The target is a HEPN domain-containing protein from Sulfolobaceae, and the starting design is a 64-residue minibinder.

Target sequence: MNLPEAILEIGKQNDWSEANDALEGKLSQEEIVKIRLDTADFYADRAEELSVTSPHLASEMLFKAIVEGMKALGDYFGLKKDIKELPAFLTDILGDWIDNTWEIGKRLHYDGYIFEFLQSDDVKEYLNYVREFLKNCKIAILY

Starting design: SLSEKFNSLDIAEEDKERVREIAKMNDVKEFLKASREVVAKVDNPEQKELLIEVPRELYILKFE

The two are predicted to dock like this:
């Protein structure tokens, strides 16, 4: 399956993070890193679209963007770590901005999606942080 | 610790008692609904921000 075909199949599944996990062992490192970062940007775009009408769904989209960004960094550095462990290792390599982002991710997942505590203004602020995180991911790997 | 975070909250004692009741709930849907309700009762923005950490940590301990 070539890269354009892989992107099409990911879109059809409606859960790009699961599709990307399935592709990890089948694509080159450069290919999977690029796909994960593109997917993270797409999740952030989806979150922006949902931020007013469905802040809890937007929160989960932002969490998925963070997870894909973390996994892209993990793939780039060759770290074979579960997502629960990966941010700690990346923090040691790249600095505290990783750990700070992961804390925001947990707030998005639990406070935003699970508990539905967050409102549109909260999500818009987190959206800005997530976009900055993804930019920093791209800089860190010279994307 | 979670106990220290909870004890430090400057919220009504009635609301603290409700959180203690919520901590004992074993049904996740009941736990989430009650958590949303008690958090909505707190008007002080700083105390609300501190309060939401408590159901979050309880959720992780109890259901994950």
């Amino acid at each position: 399956m070539n890269l354009p075909e892989a992107i099409l199949e990911i879109g059809k599944q409606n859960d790009w993070s699961e599709a990307n996990d399935a592709l990890e062992g089948k694509l080159s490192q450069e290919e999977i890193v690029k796909i994960r970062l593109d997917t993270a940007d797409f999740y952030a775009d989806r979150a922006e679209e949902l931020s007013v009408t469905s802040p809890h769904l937007a929160s989960e989209m932002l969490f998925k963007a963070i997870v894909e960004g973390m996994k892209a960094l993990g793939d780039y550095f060759g770290l074979k770590k579960d997502i629960k462990e990966l941010p700690a290792f990346l923090t040691d390599i790249l600095g505290d901005w990783i750990d700070n982002t992961w804390e925001i991710g947990k707030r998005l997942h639990y406070d935003g999606y699970i508990f539905e505590f967050l409102q549109s203004d909260d999500v818009k602020e987190y959206l800005n942080y997530v976009r900055e995180f993804l930019k920093n991911c791209k800089i860190a790997i010279l994307y | 610790s979670l106990s220290e975070k909870f004890n430090s909250l400057d919220i009504a004692e009635e609301d603290k008692e409700r959180v203690r009741e919520i901590a004992k709930m074993n049904d996740v849907k009941e736990f989430l609904k009650a958590s949303r309700e008690v958090v909505a009762k707190v008007d002080n923005p700083e105390q609300k921000e501190l309060l939401i950490e408590v159901p979050r940590e309880l959720y992780i301990l109890k259901f994950e």

All structures here are generated by modelling, and all effects on binding are predicted from them rather than measured.

The binder meets the target with helices 3 and 4. Its F31, L32, S35, P55 and Y59 surround target F115, with L32 and Y59 also reaching I114, while V39 and I52 rest on target F117. Binder R36 lies against F115 and E116, hydrogen-bonds to the backbone of I114 and F115, and forms a salt bridge with E116. Binder R56 pairs with target D111, close to the like-charged R107. Binder R56, Y59, I60 and E64 gather around target Y110, to which E64 also hydrogen-bonds.

Each mutant is built on and compared with the incumbent, the best design so far. Edits always name binder residues.

## Mutant 1: P55L

P55, in helix 4, rests against target F115. Provided P55L is present, the binder's hold is predicted to tighten, and the mutant becomes the incumbent. L55 keeps the F115 contact, although binder R36 no longer lies against that ring. Leucine probably offers the ring more nonpolar surface, and it suits a helix better than proline.

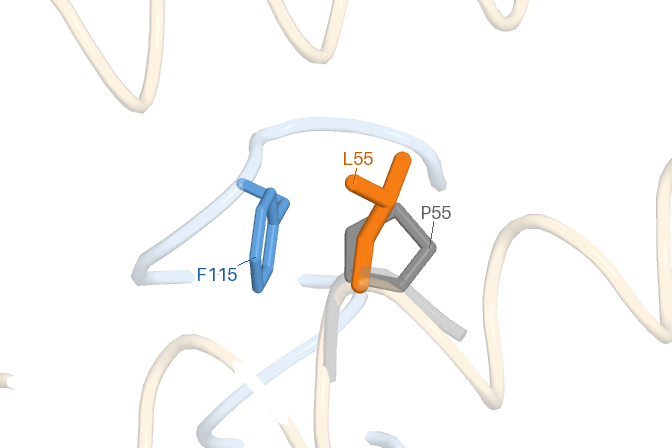
P55L beside target F115, with the old side chain gray, the new one orange and the target blue. Each close-up shows one of several predicted models, with close polar atoms joined by dashes; the discussion ignores those that don't recur across predictions.

## Mutant 2: R20K and I52M

R20, in helix 2, has no lasting target contact, while I52 touches target F117. Where these edits are made, predicted affinity climbs, and both are carried forward. M52 stays on F117, K20 remains uninvolved, and binder R36 returns to F115. Flexible methionine may fit the ring better than branched isoleucine, but the edits are not tested separately.

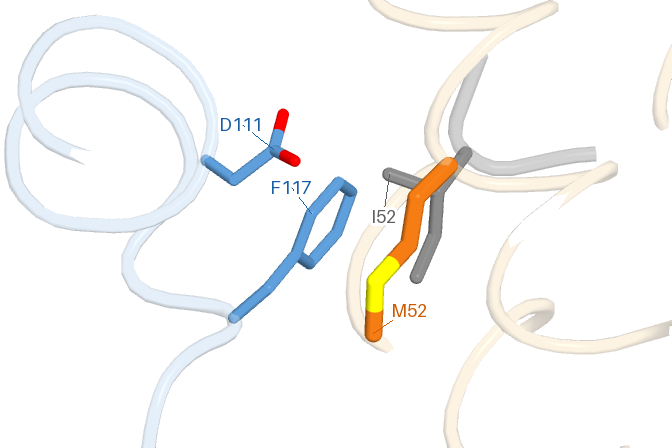
I52M with target D111 and F117.

## Mutant 3: F31Y and Y59I

F31, in helix 3, touches target F115, and Y59, in helix 4, spans Y110, I114 and F115. Under these edits, the modelled interface becomes weaker, so the incumbent stays. Y31 still meets F115, but I59 does not reach I114, and binder R36 loses its side-chain contact with F115 and its E116 salt bridge. Isoleucine may be too short here, though the hydroxyl added at 31 could also matter.

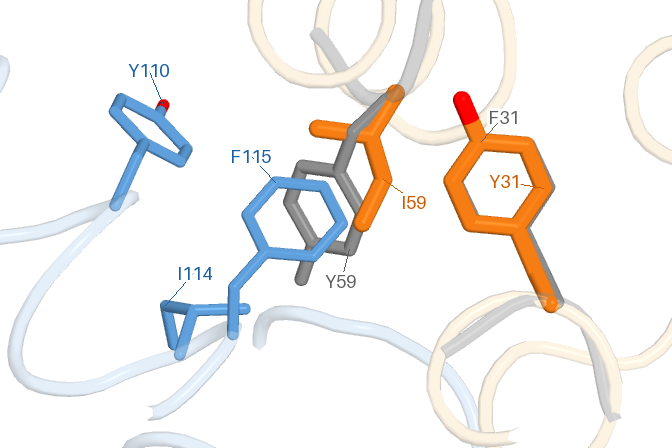
Y59I and F31Y with target Y110, I114 and F115, the old binder laid onto the new pose.

## Mutant 4: S35E, R36Y, L55E and I60T

In the incumbent, S35 touches target F115 and F117, R36 grips the I114 to E116 stretch, L55 meets F115, and I60 meets Y110. The predicted effect of these edits is strongly detrimental, and they are dropped. The model cannot place the mutant reliably, so its contacts are unknown. Putting acids beside aromatic rings while removing the arginine that pairs with E116 is a plausible cause.

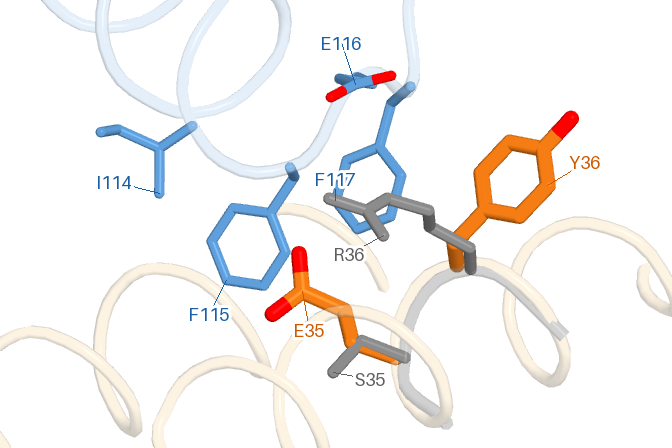
R36Y and S35E with target I114 to F117, the mutant laid onto the earlier pose.

## Mutant 5: S8K, R18Q, D27N and F31L

S8 in helix 1, R18 in helix 2 and D27 in a loop make no regular target contact, while F31 touches target F115. The resulting design is predicted to bind more tightly than the incumbent and replaces it. L31 keeps the F115 contact, and the other new residues stay clear of the target. Leucine may fit more easily beside the ring, but the contacts do not explain the gain or assign it to one edit.

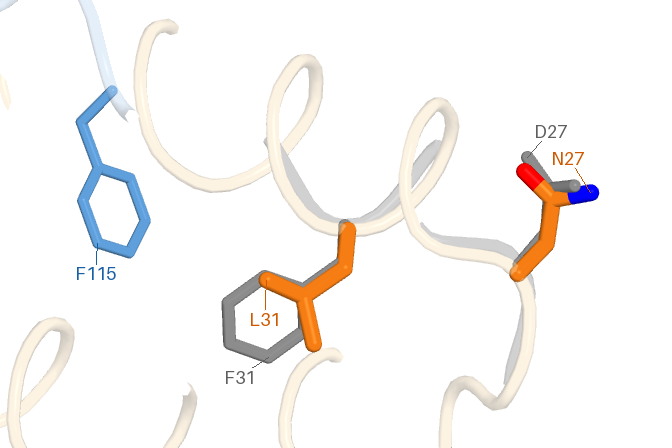
F31L and D27N, shown with target F115.

## Mutant 6: L32F and E49I

L32 lies against target I114 and F115, and E49, in helix 4, forms a salt bridge with target R107 in the incumbent. With these edits present, the predicted hold loosens greatly, and neither is kept. F32 touches the same residues, but I49 loses R107, and binder R36 loses its bonds to I114 and E116. Near target E103, binder R56 gains a salt bridge while binder E53 meets a like charge. The missing acid and a bulkier ring at 32 may both shift the fit.

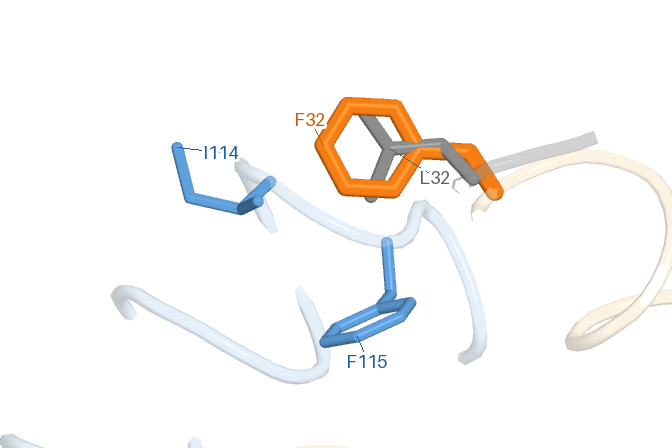
L32F against target I114 and F115.

## Mutant 7: M52Y

M52 rests on target F117. Where M52Y is made, computed affinity slips, and methionine is retained. Y52 touches D111 as well as F117, and binder L55 now reaches F117 too. The added contacts bring no benefit, perhaps because the rigid ring fits poorly among its present neighbours.

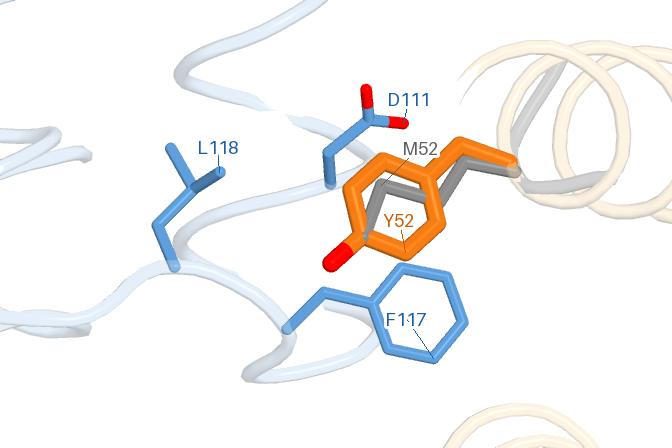
M52Y with target D111, F117 and L118.

## Mutant 8: V39T, E49V, L55V and R56K

V39 touches target F117, E49 pairs with R107, L55 meets F115, and R56 touches Y110 and pairs with D111. Under these edits, the predicted interface becomes much weaker, and the incumbent stands. T39, V55 and K56 largely keep the old contacts, with V55 adding F117 and K56 adding F115. However, V49 loses R107, binder L31 leaves F115, and binder S35 leaves F117. The lost salt bridge and poorer nonpolar cover of the rings are likely contributors.

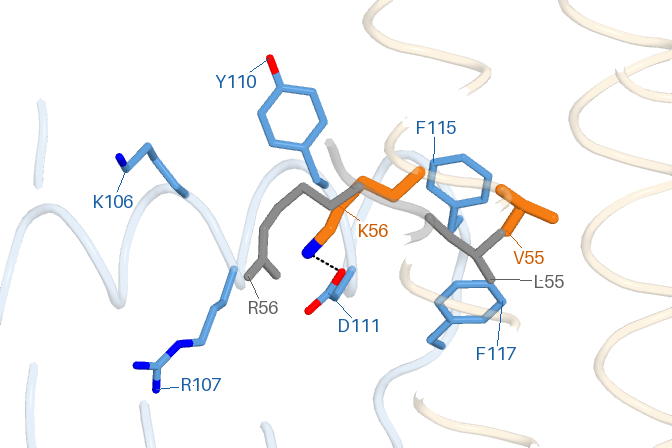
R56K and L55V with target residues including R107, Y110, D111, F115 and F117.

## Mutant 9: E57D and L61K

E57 and L61 sit in helix 4 without persistent target contacts. The effect of these edits on predicted binding is about neutral, so they are not carried forward. Neither new side chain engages the target, which probably explains the tolerance.

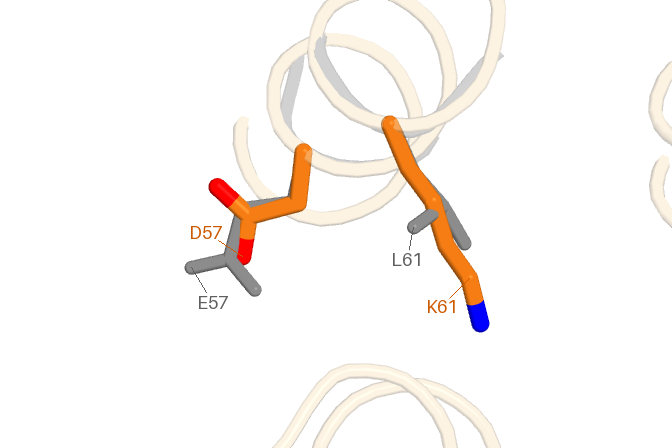
E57D and L61K, with no target residue close enough to draw.

## Mutant 10: L32K, R36K, L55K and Y59F

L32, R36, L55 and Y59 all touch target F115, and R36 also supplies backbone hydrogen bonds and the E116 salt bridge. This mutant is predicted to bind far more loosely than the incumbent and is set aside. No dependable bound arrangement emerges. Lysines at 32 and 55 would put charge against a nonpolar patch, and lysine at 36 cannot reproduce arginine's spread of hydrogen-bond donors, so several causes are possible.

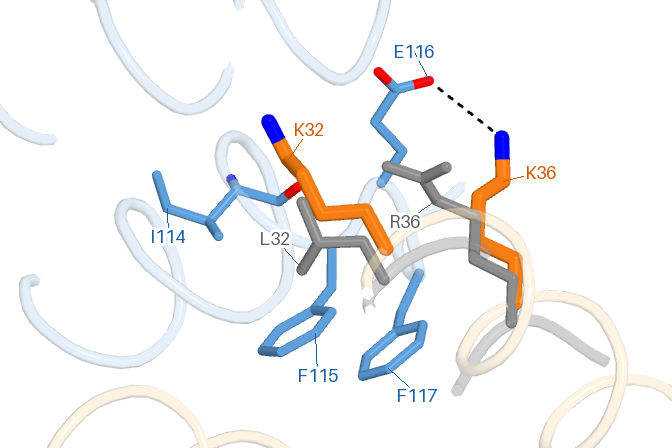
R36K and L32K with target I114 to F117.

## Mutant 11: L32D and E49D

L32 covers target I114 and F115, while E49 pairs with R107. Provided these edits are present, the hold is expected to loosen sharply, and both are discarded. The binder's placement becomes uncertain. Aspartate at 32 would press a charge onto nonpolar side chains, and at 49 it keeps the charge but may be too short for R107.

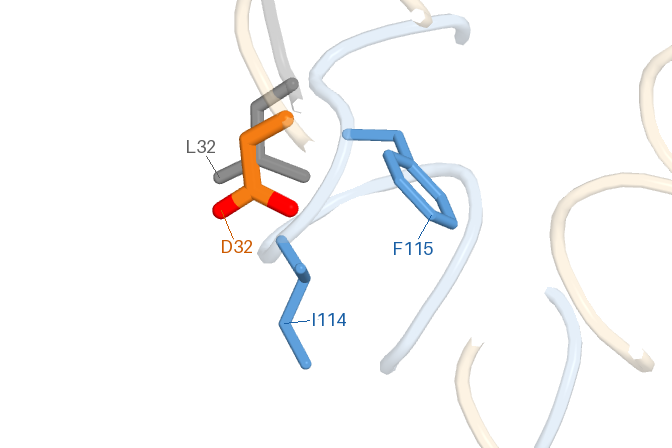
L32D with target I114 and F115.

## Mutant 12: D15S

D15 lies in helix 2, away from the interface. Where D15S is made, predicted affinity is essentially preserved, and the incumbent remains. S15 makes no lasting contact either, so the target probably has little to sense.

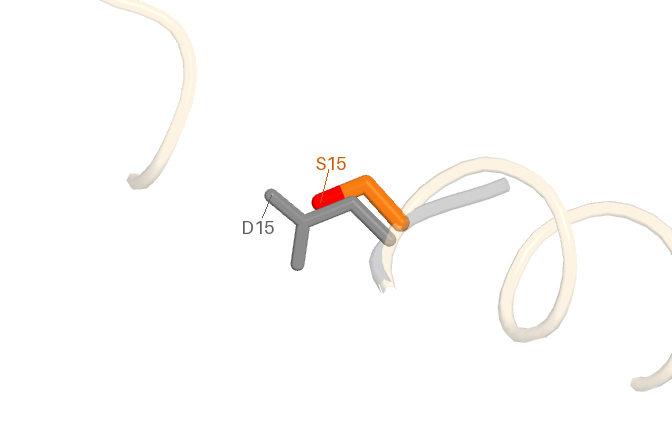
D15S, with no target residue near enough to be shown.

## Mutant 13: R36Y, L55I, Y59F and E64R

R36 holds the target's I114 to F117 stretch, L55 meets F115, Y59 spans Y110, I114 and F115, and the terminal E64 hydrogen-bonds to Y110. Under these edits, the modelled interface becomes far weaker, and none is adopted. The model settles on no trustworthy complex. L55I and Y59F are chemically mild, so suspicion falls on the lost polar bonds of R36 and E64, though neither is isolated.

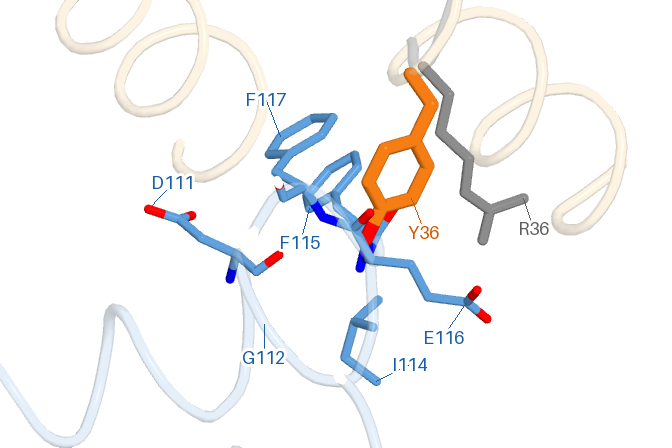
R36Y with target residues including I114 to F117, the mutant laid onto the earlier pose.

## Mutant 14: E49A and E64K

E49 pairs with target R107, and E64 lies against Y110 and hydrogen-bonds to it. The computed effect of these edits is severely detrimental, and both glutamates stay. A49 has no regular contact, K64 only grazes Y110, and binder L31 comes away from F115. The pair of glutamates appears to secure helix 4 and its tail on the target, though their separate shares are unknown.

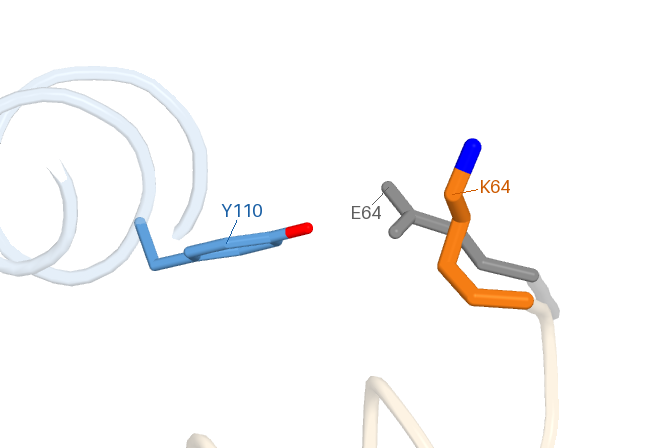
E64K beside target Y110.

## Mutant 15: L31Y, R36W, E49R and M52I

L31 touches target F115, R36 binds along I114 to F117, E49 pairs with R107, and M52 rests on F117. The mutant is predicted to be a much looser binder than the incumbent, which stays. Y31 still meets F115, and I52 touches D111 and F117. W36 keeps the F115 backbone bond and the F117 contact but loses I114 and E116, and binder S35 leaves F117. R49 pairs with D111 yet sits near the like-charged R107. The new salt bridge apparently cannot offset this repulsion and the lost bonds.

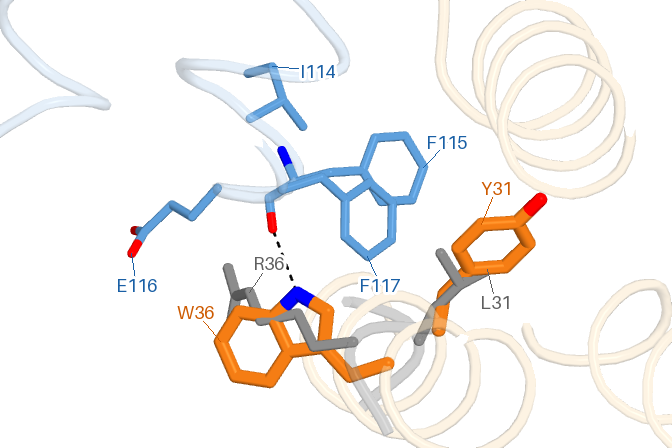
R36W and L31Y with target I114 to F117.

## Mutant 16: M52Y and L55F

M52 touches target F117, and L55 touches F115. With both edits present, the predicted hold stays about the same, so the incumbent is retained. Y52 meets D111 and F117, while F55 spans F115 and F117. Since M52Y alone is unfavorable, L55F appears to compensate, perhaps by filling the space between the target's rings.

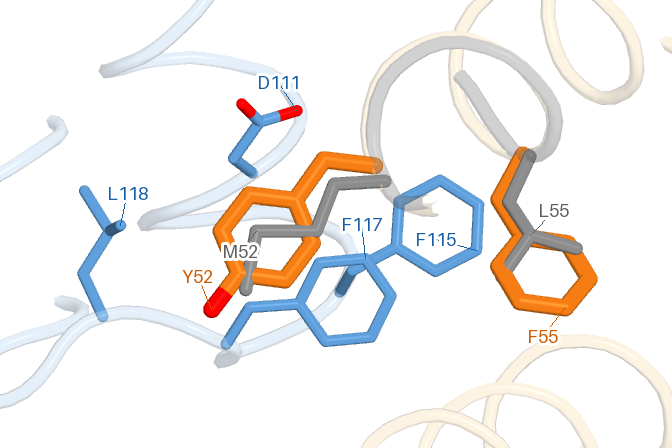
M52Y and L55F with target D111, F115, F117 and L118.

## The final design

The best design overall is mutant 5, which carries S8K, R18Q, R20K, D27N, F31L, I52M and P55L. It is predicted to bind far better than the start, with a confidently modelled interface.

Final sequence: SLSEKFNKLDIAEEDKEQVKEIAKMNNVKELLKASREVVAKVDNPEQKELLMEVLRELYILKFE

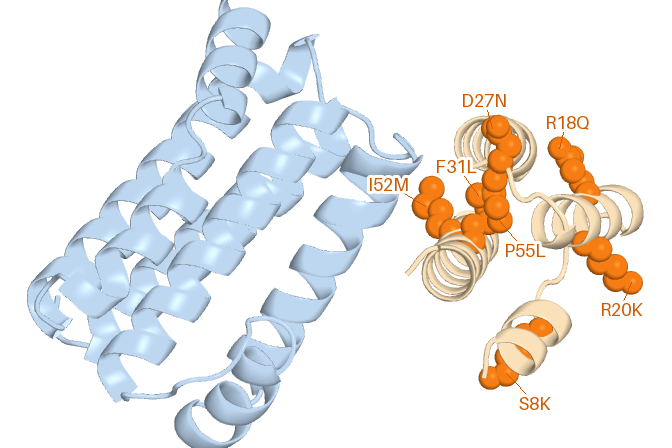
The final complex, with the target pale blue, the binder pale orange and the side chains that differ from the start as orange spheres.

## What the target wants

The predictions favor nonpolar cover for the target's I114, F115 and F117, supplied by binder L31, L32, V39, M52, L55 and Y59 around the small S35. Leucine in place of proline at 55 is the only gain traced to a single edit. Tyrosine at 52 is unfavorable beside L55 but tolerated beside F55, so these neighbours are best chosen together.

Around this patch, the predictions favor binder R36 for the target's loop backbone and E116, E49 for R107, and E64 for Y110. The best design also keeps R56 paired with D111 and I60 against Y110. Every mutant replacing R36, E49 or E64 fares far worse, although always in company with other edits. The same caveat applies to the other changes to avoid: charge at 32, 35 or 55, and a shortened side chain at 59. The edits tried at 15, 57 and 61, which do not engage the target, make little predicted difference.